# Design review: a minibinder for Sphingobium CheY

The target is the chemotaxis protein CheY from Sphingobium.

Target sequence: MAELPRILLVEDDSRVAARIADMLEEADYAVDGPYATLADGMAALATRFPAGAVLDLALRGSDAGLLADDLDAYGIPYVFCSGAARHAVTGTHPHTPVLTKPDGIRDIIGTLDRLMH

Starting binder sequence: MENLSKKEEEDLEEILDFKAGIRKEIKRIRESEKKDEEELRELREKAKAMDIFIYLYIKSPELREILFNFFKENKDDLEKLAEFVRELWERLQ

Predicted structure:
Amino acid sequence: MAELPRILLVEDDSRVAARIADMLEEADYAVDGPYATLADGMAALATRFPAGAVLDLALRGSDAGLLADDLDAYGIPYVFCSGAARHAVTGTHPHTPVLTKPDGIRDIIGTLDRLMH
Amino acid sequence: MENLSKKEEEDLEEILDFKAGIRKEIKRIRESEKKDEEELRELREKAKAMDIFIYLYIKSPELREILFNFFKENKDDLEKLAEFVRELWERLQ
Repeated sequence: MAELPRILLVEDDSRVAARIADMLEEADYAVDGPYATLADGMAALATRFPAGAVLDLALRGSDAGLLADDLDAYGIPYVFCSGAARHAVTGTHPHTPVLTKPDGIRDIIGTLDRLMH
Repeated sequence: MENLSKKEEEDLEEILDFKAGIRKEIKRIRESEKKDEEELRELREKAKAMDIFIYLYIKSPELREILFNFFKENKDDLEKLAEFVRELWERLQ
């Protein structure tokens, strides 16, 4: 059987993370994570490159920008998830889609599909 | 995640600045018309080793002095930095 494309999921809200993971799995993506911290997400990325990623903008004690910079450099497509409409990191990554929690999460699969094709 | 002293934060910033230089070089190679795929693959592997270096620095307070001292003494030799990290990571697994 072919392996499912893997999506790195970095989100510190366990209920949101579980919801996103379920959506990804229902759409035939494998989930790498969820990881609650920037450091854990960076280690996961270093271990195995994913096909795409979903990054929470409000990671505890960390700025998602460092991980986004890595994904940009590696050429890995990704989206941000945010509880707020504006965040400093979106100013430095203006072309990266931002999906607003909780309602915008419904668009994760369609958005990832477009970015990965 | 872990509390870093002010000095440890400054030291981490130095490591992160070094990593940003590697990111810039990866992007340059990726966007060039004469993209050298072997050069890109090799540099990506070294960047991944430095991500593990940063992870260990953040997560392992007992290793911070050793890691930073090794970085400072070897920052001009990325291959040696990457080898050190890979060996250390293997032992910690």

All structures and outcomes here are computed predictions rather than measurements, so real binding may differ.

## Trial 1: L43A and R44Q

Together, L43A and R44Q in binder helix 2 rank better than the start and are carried forward. The starting design cannot be placed reliably on the target, whereas Q44 now rests against target F49 and Y74. Binder A43 makes no lasting contact, but either mutation could be responsible.

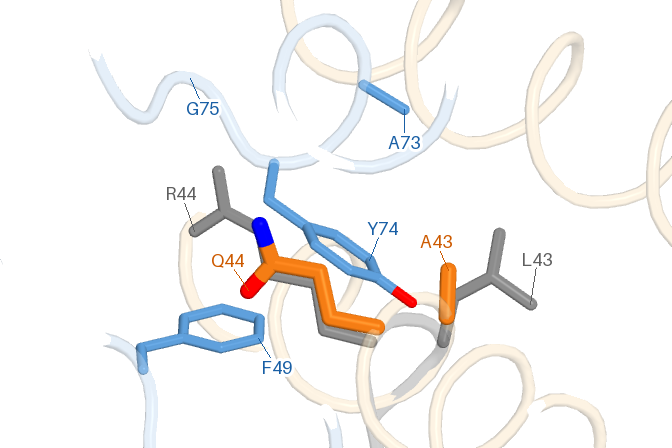
R44Q and L43A are shown near target F49, A73, Y74 and G75, with old side chains gray, new ones orange and target residues blue. In every panel, a dashed line is a polar contact in that particular model; a bond that most other predictions lack is treated as absent in the text.

## Trial 2: R23E

R23E, in helix 1, ranks far worse than the best design so far. The arginine lies against target D69 and A73 and forms a salt bridge with D70. With glutamate the binder has no dependable placement, probably because a negative charge now faces two aspartates.

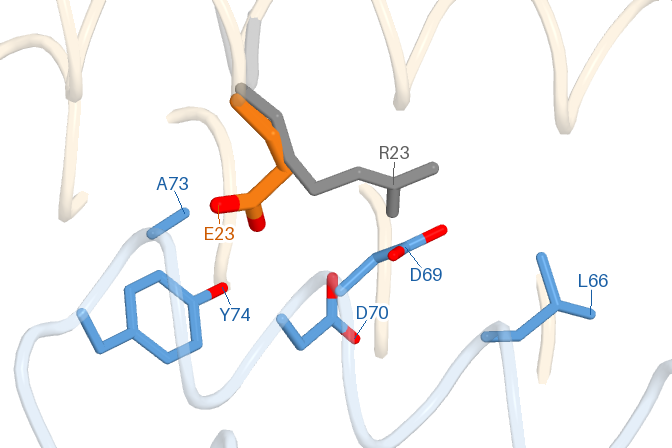
R23E is overlaid on the earlier design's pose beside target L66, D69, D70, A73 and Y74.

## Trial 3: I26M and K48V

Combining I26M in helix 1 with K48V in helix 2 is predicted to diminish binding. Methionine touches target A73 and Y74 as isoleucine does, while valine keeps the lysine's contacts with target A46 and F49 and adds Y74. These contacts do not explain the decline.

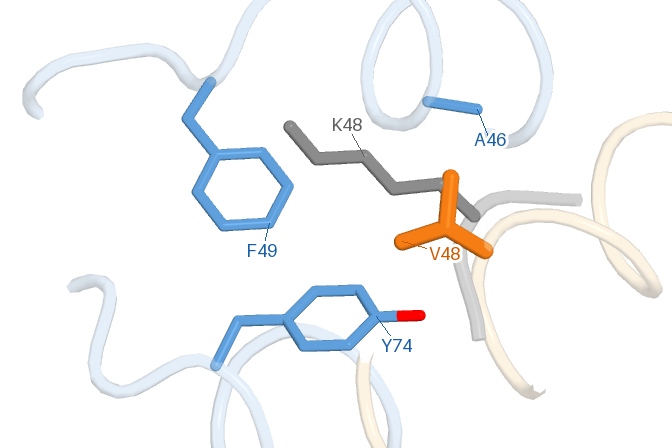
K48V is shown with target A46, F49 and Y74.

## Trial 4: K48I

On its own, K48I is inferior by the score. Lysine lies along target A46 and F49, but with isoleucine the binding pose becomes uncertain. Both isoleucine and valine branch close to the backbone, a shape that may suit this helical site poorly.

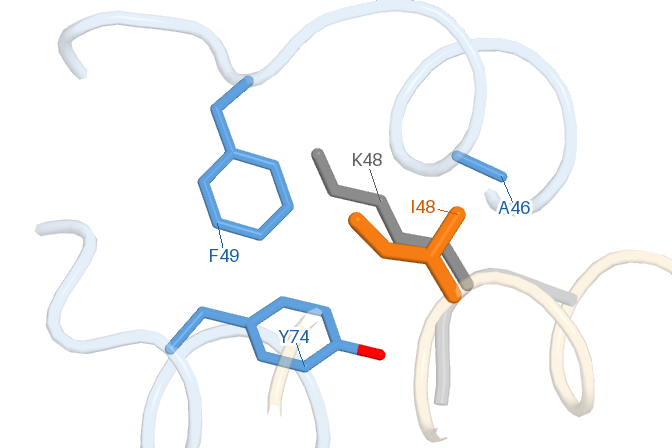
K48I appears beside target A46, F49 and Y74.

## Trial 5: K48Q and I52L

The helix 2 pair K48Q and I52L is predicted to boost binding, and both are kept. Glutamine retains the contacts with target A46 and F49 and adds hydrogen bonds to the backbone of L45 and A46. Binder L52 touches target A46, as isoleucine does. The amide's new bonds are a plausible cause, although neither mutation is tested alone.

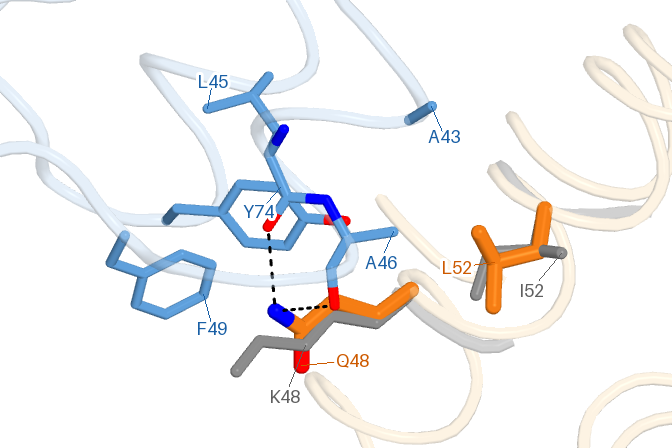
K48Q and I52L are drawn with target A43, L45, A46, F49 and Y74.

## Trial 6: R23K and D51Y

With R23K in helix 1 and D51Y in helix 2, the design ranks far worse. Lysine keeps the salt bridge to target D70 but loses the one that R23 by now makes to target D69. Tyrosine removes a negative charge near target D70, hydrogen bonds to it and to Y74, and reaches beyond M42 to L45 and A46.

Elsewhere, binder R30 gains contact with target Y74 and G75, but binder L16, I26 and Q44 part from target L66, A73 and Y74, respectively. The lost bridge, a shift caused by the bulky ring, or both may outweigh the local gains.

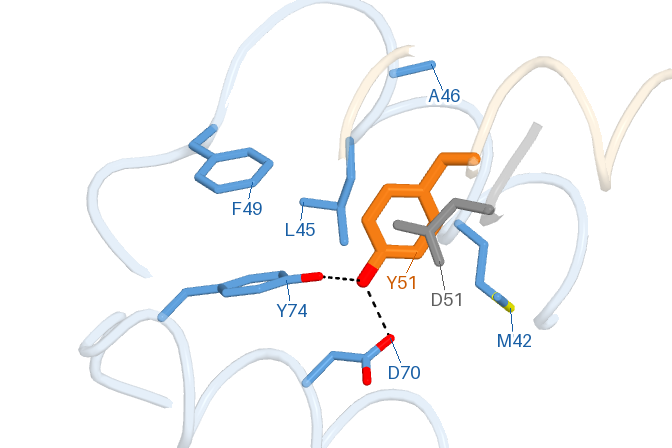
D51Y is shown among target M42, L45, A46, F49, D70 and Y74.

## Trial 7: L52Y

L52Y is predicted to diminish binding. Tyrosine preserves the contact with target A46 and adds a hydrogen bond to T47, yet binder L16 separates from target L66. Accommodating the larger ring may disturb the fit of helix 1.

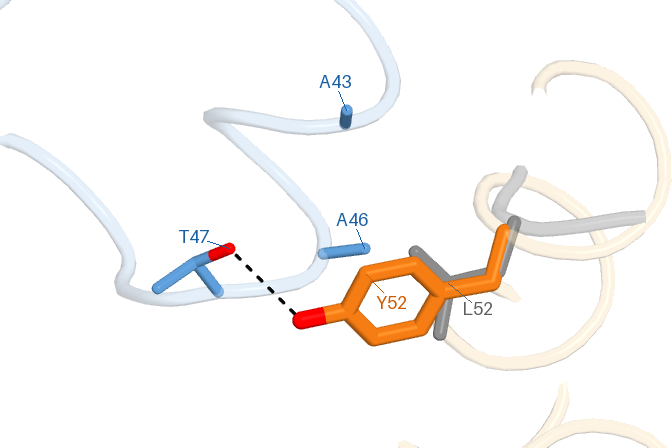
L52Y appears with target A43, A46 and T47.

## Trial 8: Y55L

Further along helix 2, Y55L ranks worse. Tyrosine covers target A39, D40 and A43, and leucine trades D40 for M42. Binder R30 gains contact with target Y74, but binder I26, I54 and I58 lose target A73, M42 and A39, respectively, which suggests that leucine unsettles the surrounding packing.

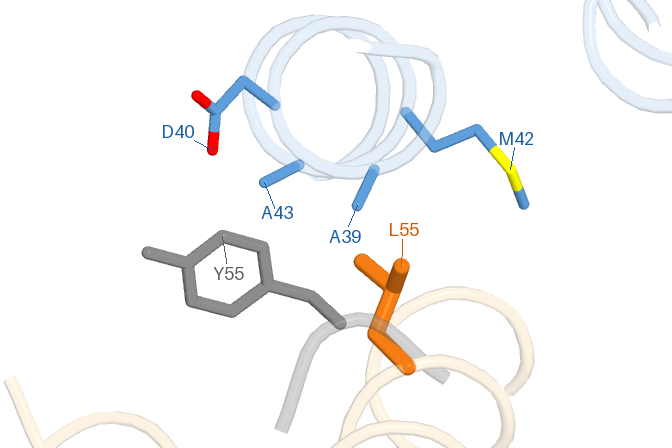
Y55L is drawn beside target A39, D40, M42 and A43.

## Trial 9: K19D and R30T

The helix 1 pair K19D and R30T is far inferior by the score. Aspartate replaces a salt bridge to target D70 with a like charge close by. Threonine, much shorter than arginine, loses the hydrogen bonds to the backbone of target D72 and A73, and binder L16 also leaves target L66. Either mutation could be costly.

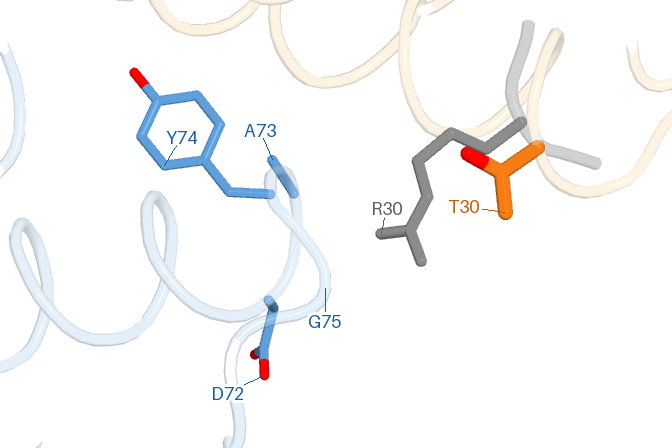
R30T is shown near target D72, A73, Y74 and G75.

## Trial 10: Y55S

Y55S ranks better and joins the best design so far. Serine gives up the ring's contact with target D40, stays against A39 and A43, and hydrogen bonds to the A39 backbone. Binder L52 and W89, the latter in helix 4, now reach target A43. A small polar side chain may let this alanine-rich surface sit closer.

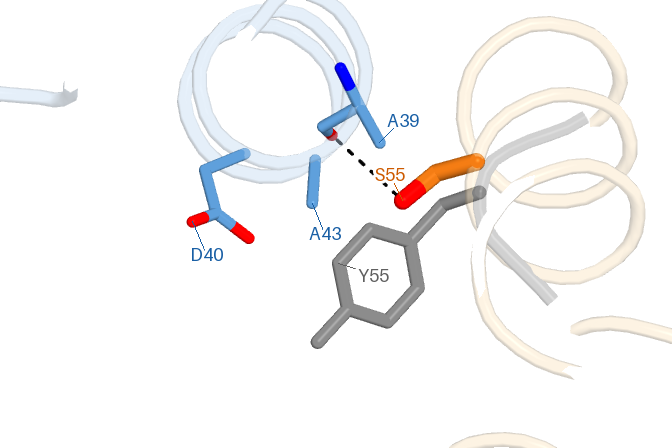
Y55S appears with target A39, D40 and A43.

## Trial 11: I26Y and S55M

Introducing I26Y with S55M is predicted to diminish binding. Tyrosine adds target A73 to the existing Y74 contact, and binder R30 picks up target G75. Methionine still touches target A39 and A43 but lacks serine's hydrogen bond, and binder L52 and W89 lose target A43. This fits a preference for serine, though I26Y may contribute.

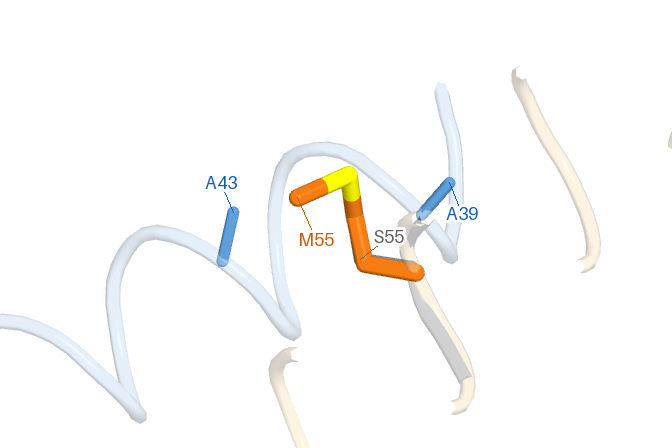
S55M is drawn against target A39 and A43.

## Trial 12: Q48R and W89F

Q48R with W89F is inferior by the score. Arginine retains glutamine's contacts and adds a hydrogen bond to the backbone of target T47. However, the smaller F89 has no consistent contact with target A43, and binder R30 loses its bond to the target A73 backbone. These losses may outweigh the added bond.

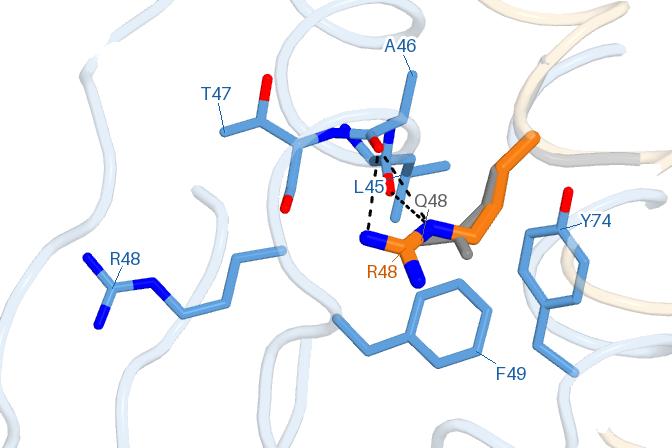
Q48R is shown with target L45, A46, T47, R48, F49 and Y74.

## Trial 13: E83K

E83K, in helix 4, ranks about the same and is not kept. Neither side chain has a stable contact with the target, which probably explains why reversing the charge matters so little.

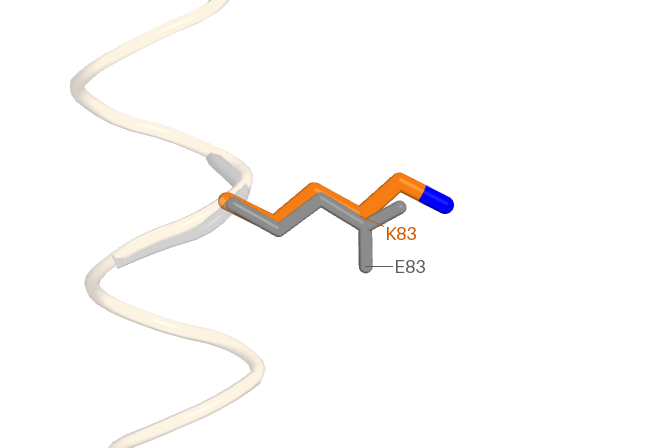
E83K is shown with no target residue near enough to draw.

## Trial 14: R30W and Q48Y

R30W and Q48Y together leave predicted binding essentially unchanged, and neither is adopted. Tryptophan keeps the bond to the backbone of target A73 but loses D72 and Y74. Tyrosine gives up glutamine's backbone bonds while touching target A46, F49 and now Y74. Binder I26 and Q44 lose target Y74 and F49, respectively. Aromatic packing might compensate, but the contacts do not clearly explain the tie.

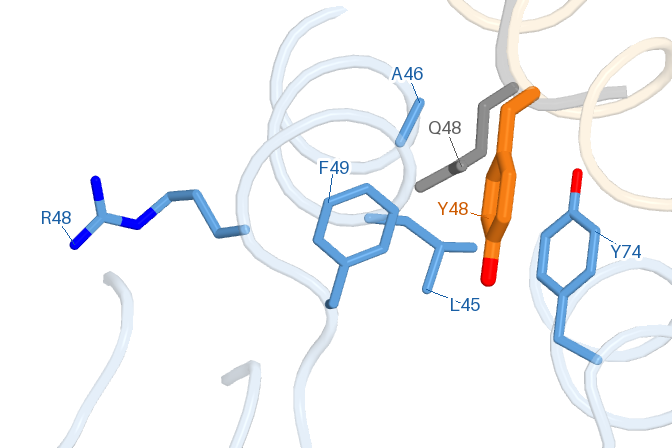
Q48Y appears among target L45, A46, R48, F49 and Y74.

## Trial 15: L52I and W89F

The design carrying L52I and W89F ranks worse. Both positions lose target A43, although I52 still touches target A46. Covering that alanine seems useful, but the effects of the two mutations cannot be separated.

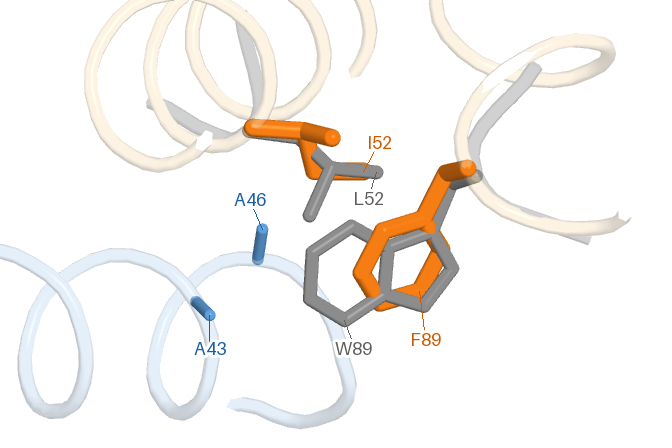
L52I and W89F are drawn with target A43 and A46.

## Trial 16: Q48K and W89F

Pairing Q48K with W89F is predicted to diminish binding. Lysine stays against target A46 and F49 without glutamine's backbone bonds, while F89 this time does reach target A43. Every design with W89F ranks worse, which casts suspicion on it, but it always comes with another mutation.

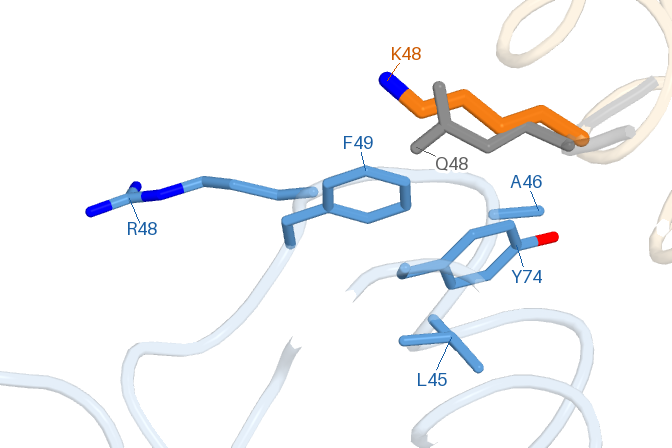
Q48K is shown beside target L45, A46, R48, F49 and Y74.

## Trial 17: Q44V and A47G

Q44V and A47G, both in helix 2, are superior by the score and are kept. Where glutamine touches only target F49, valine meets both F49 and Y74. Alanine's side-chain contact with target Y74 gives way to a hydrogen bond from the G47 backbone, and the backbone of binder Q48 gains one too. Removing the methyl group may let the tyrosine approach the helix, though valine's nonpolar packing could matter as much.

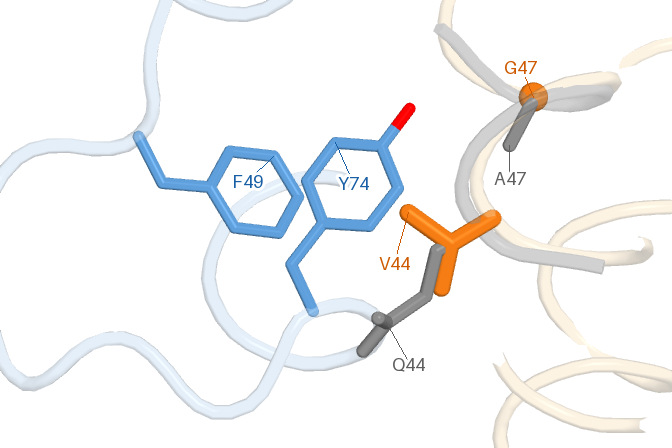
Q44V and A47G appear with target F49 and Y74.

## The resulting design

The best design overall comes from trial 17 and ranks far better than the start. Relative to that sequence, it carries L43A, R44V, A47G, K48Q, I52L and Y55S, and its interface is predicted with confidence.

Final binder sequence: MENLSKKEEEDLEEILDFKAGIRKEIKRIRESEKKDEEELREAVEKGQAMDLFISLYIKSPELREILFNFFKENKDDLEKLAEFVRELWERLQ

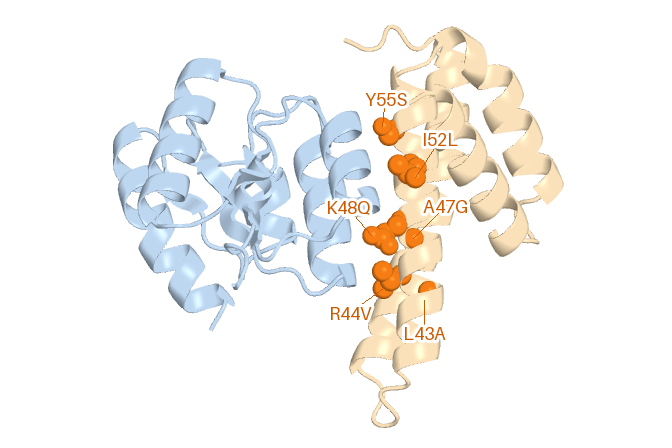
The whole final complex is shown with the target pale blue, the binder pale orange and side chains that differ from the start as orange spheres.

## What this target wants from a binder

On helix 1, the predictions favor long, positive side chains. Binder K19 and R23 form salt bridges with target D70, and binder R30 bonds to the backbone of target D72 and A73. The evidence is clearest for R23, the only one mutated alone. Around them, binder L16, I26 and K27 cover target L66, Y74 and the D72–A73 pair, respectively.

On helix 2, they favor a close fit with hydrogen bonds involving the backbone: nonpolar V44 and tiny G47 at target Y74, the Q48 amide at target L45 and A46, and small, polar S55 at target A39. Binder L52 and W89 supply hydrophobic cover for target A43. Binder D51 and I54 meet target M42, while binder I58 touches target A39 and binder K59 pairs with target D40.

The predictions argue against acidic residues at binder position 23 and probably 19, isoleucine and perhaps valine at 48, tyrosine at 52, and large side chains at 55. W89F and the R23K and D51Y pair also merit caution. Extra contacts at one site are a poor guide, since several designs that gain them lose packing elsewhere and rank worse.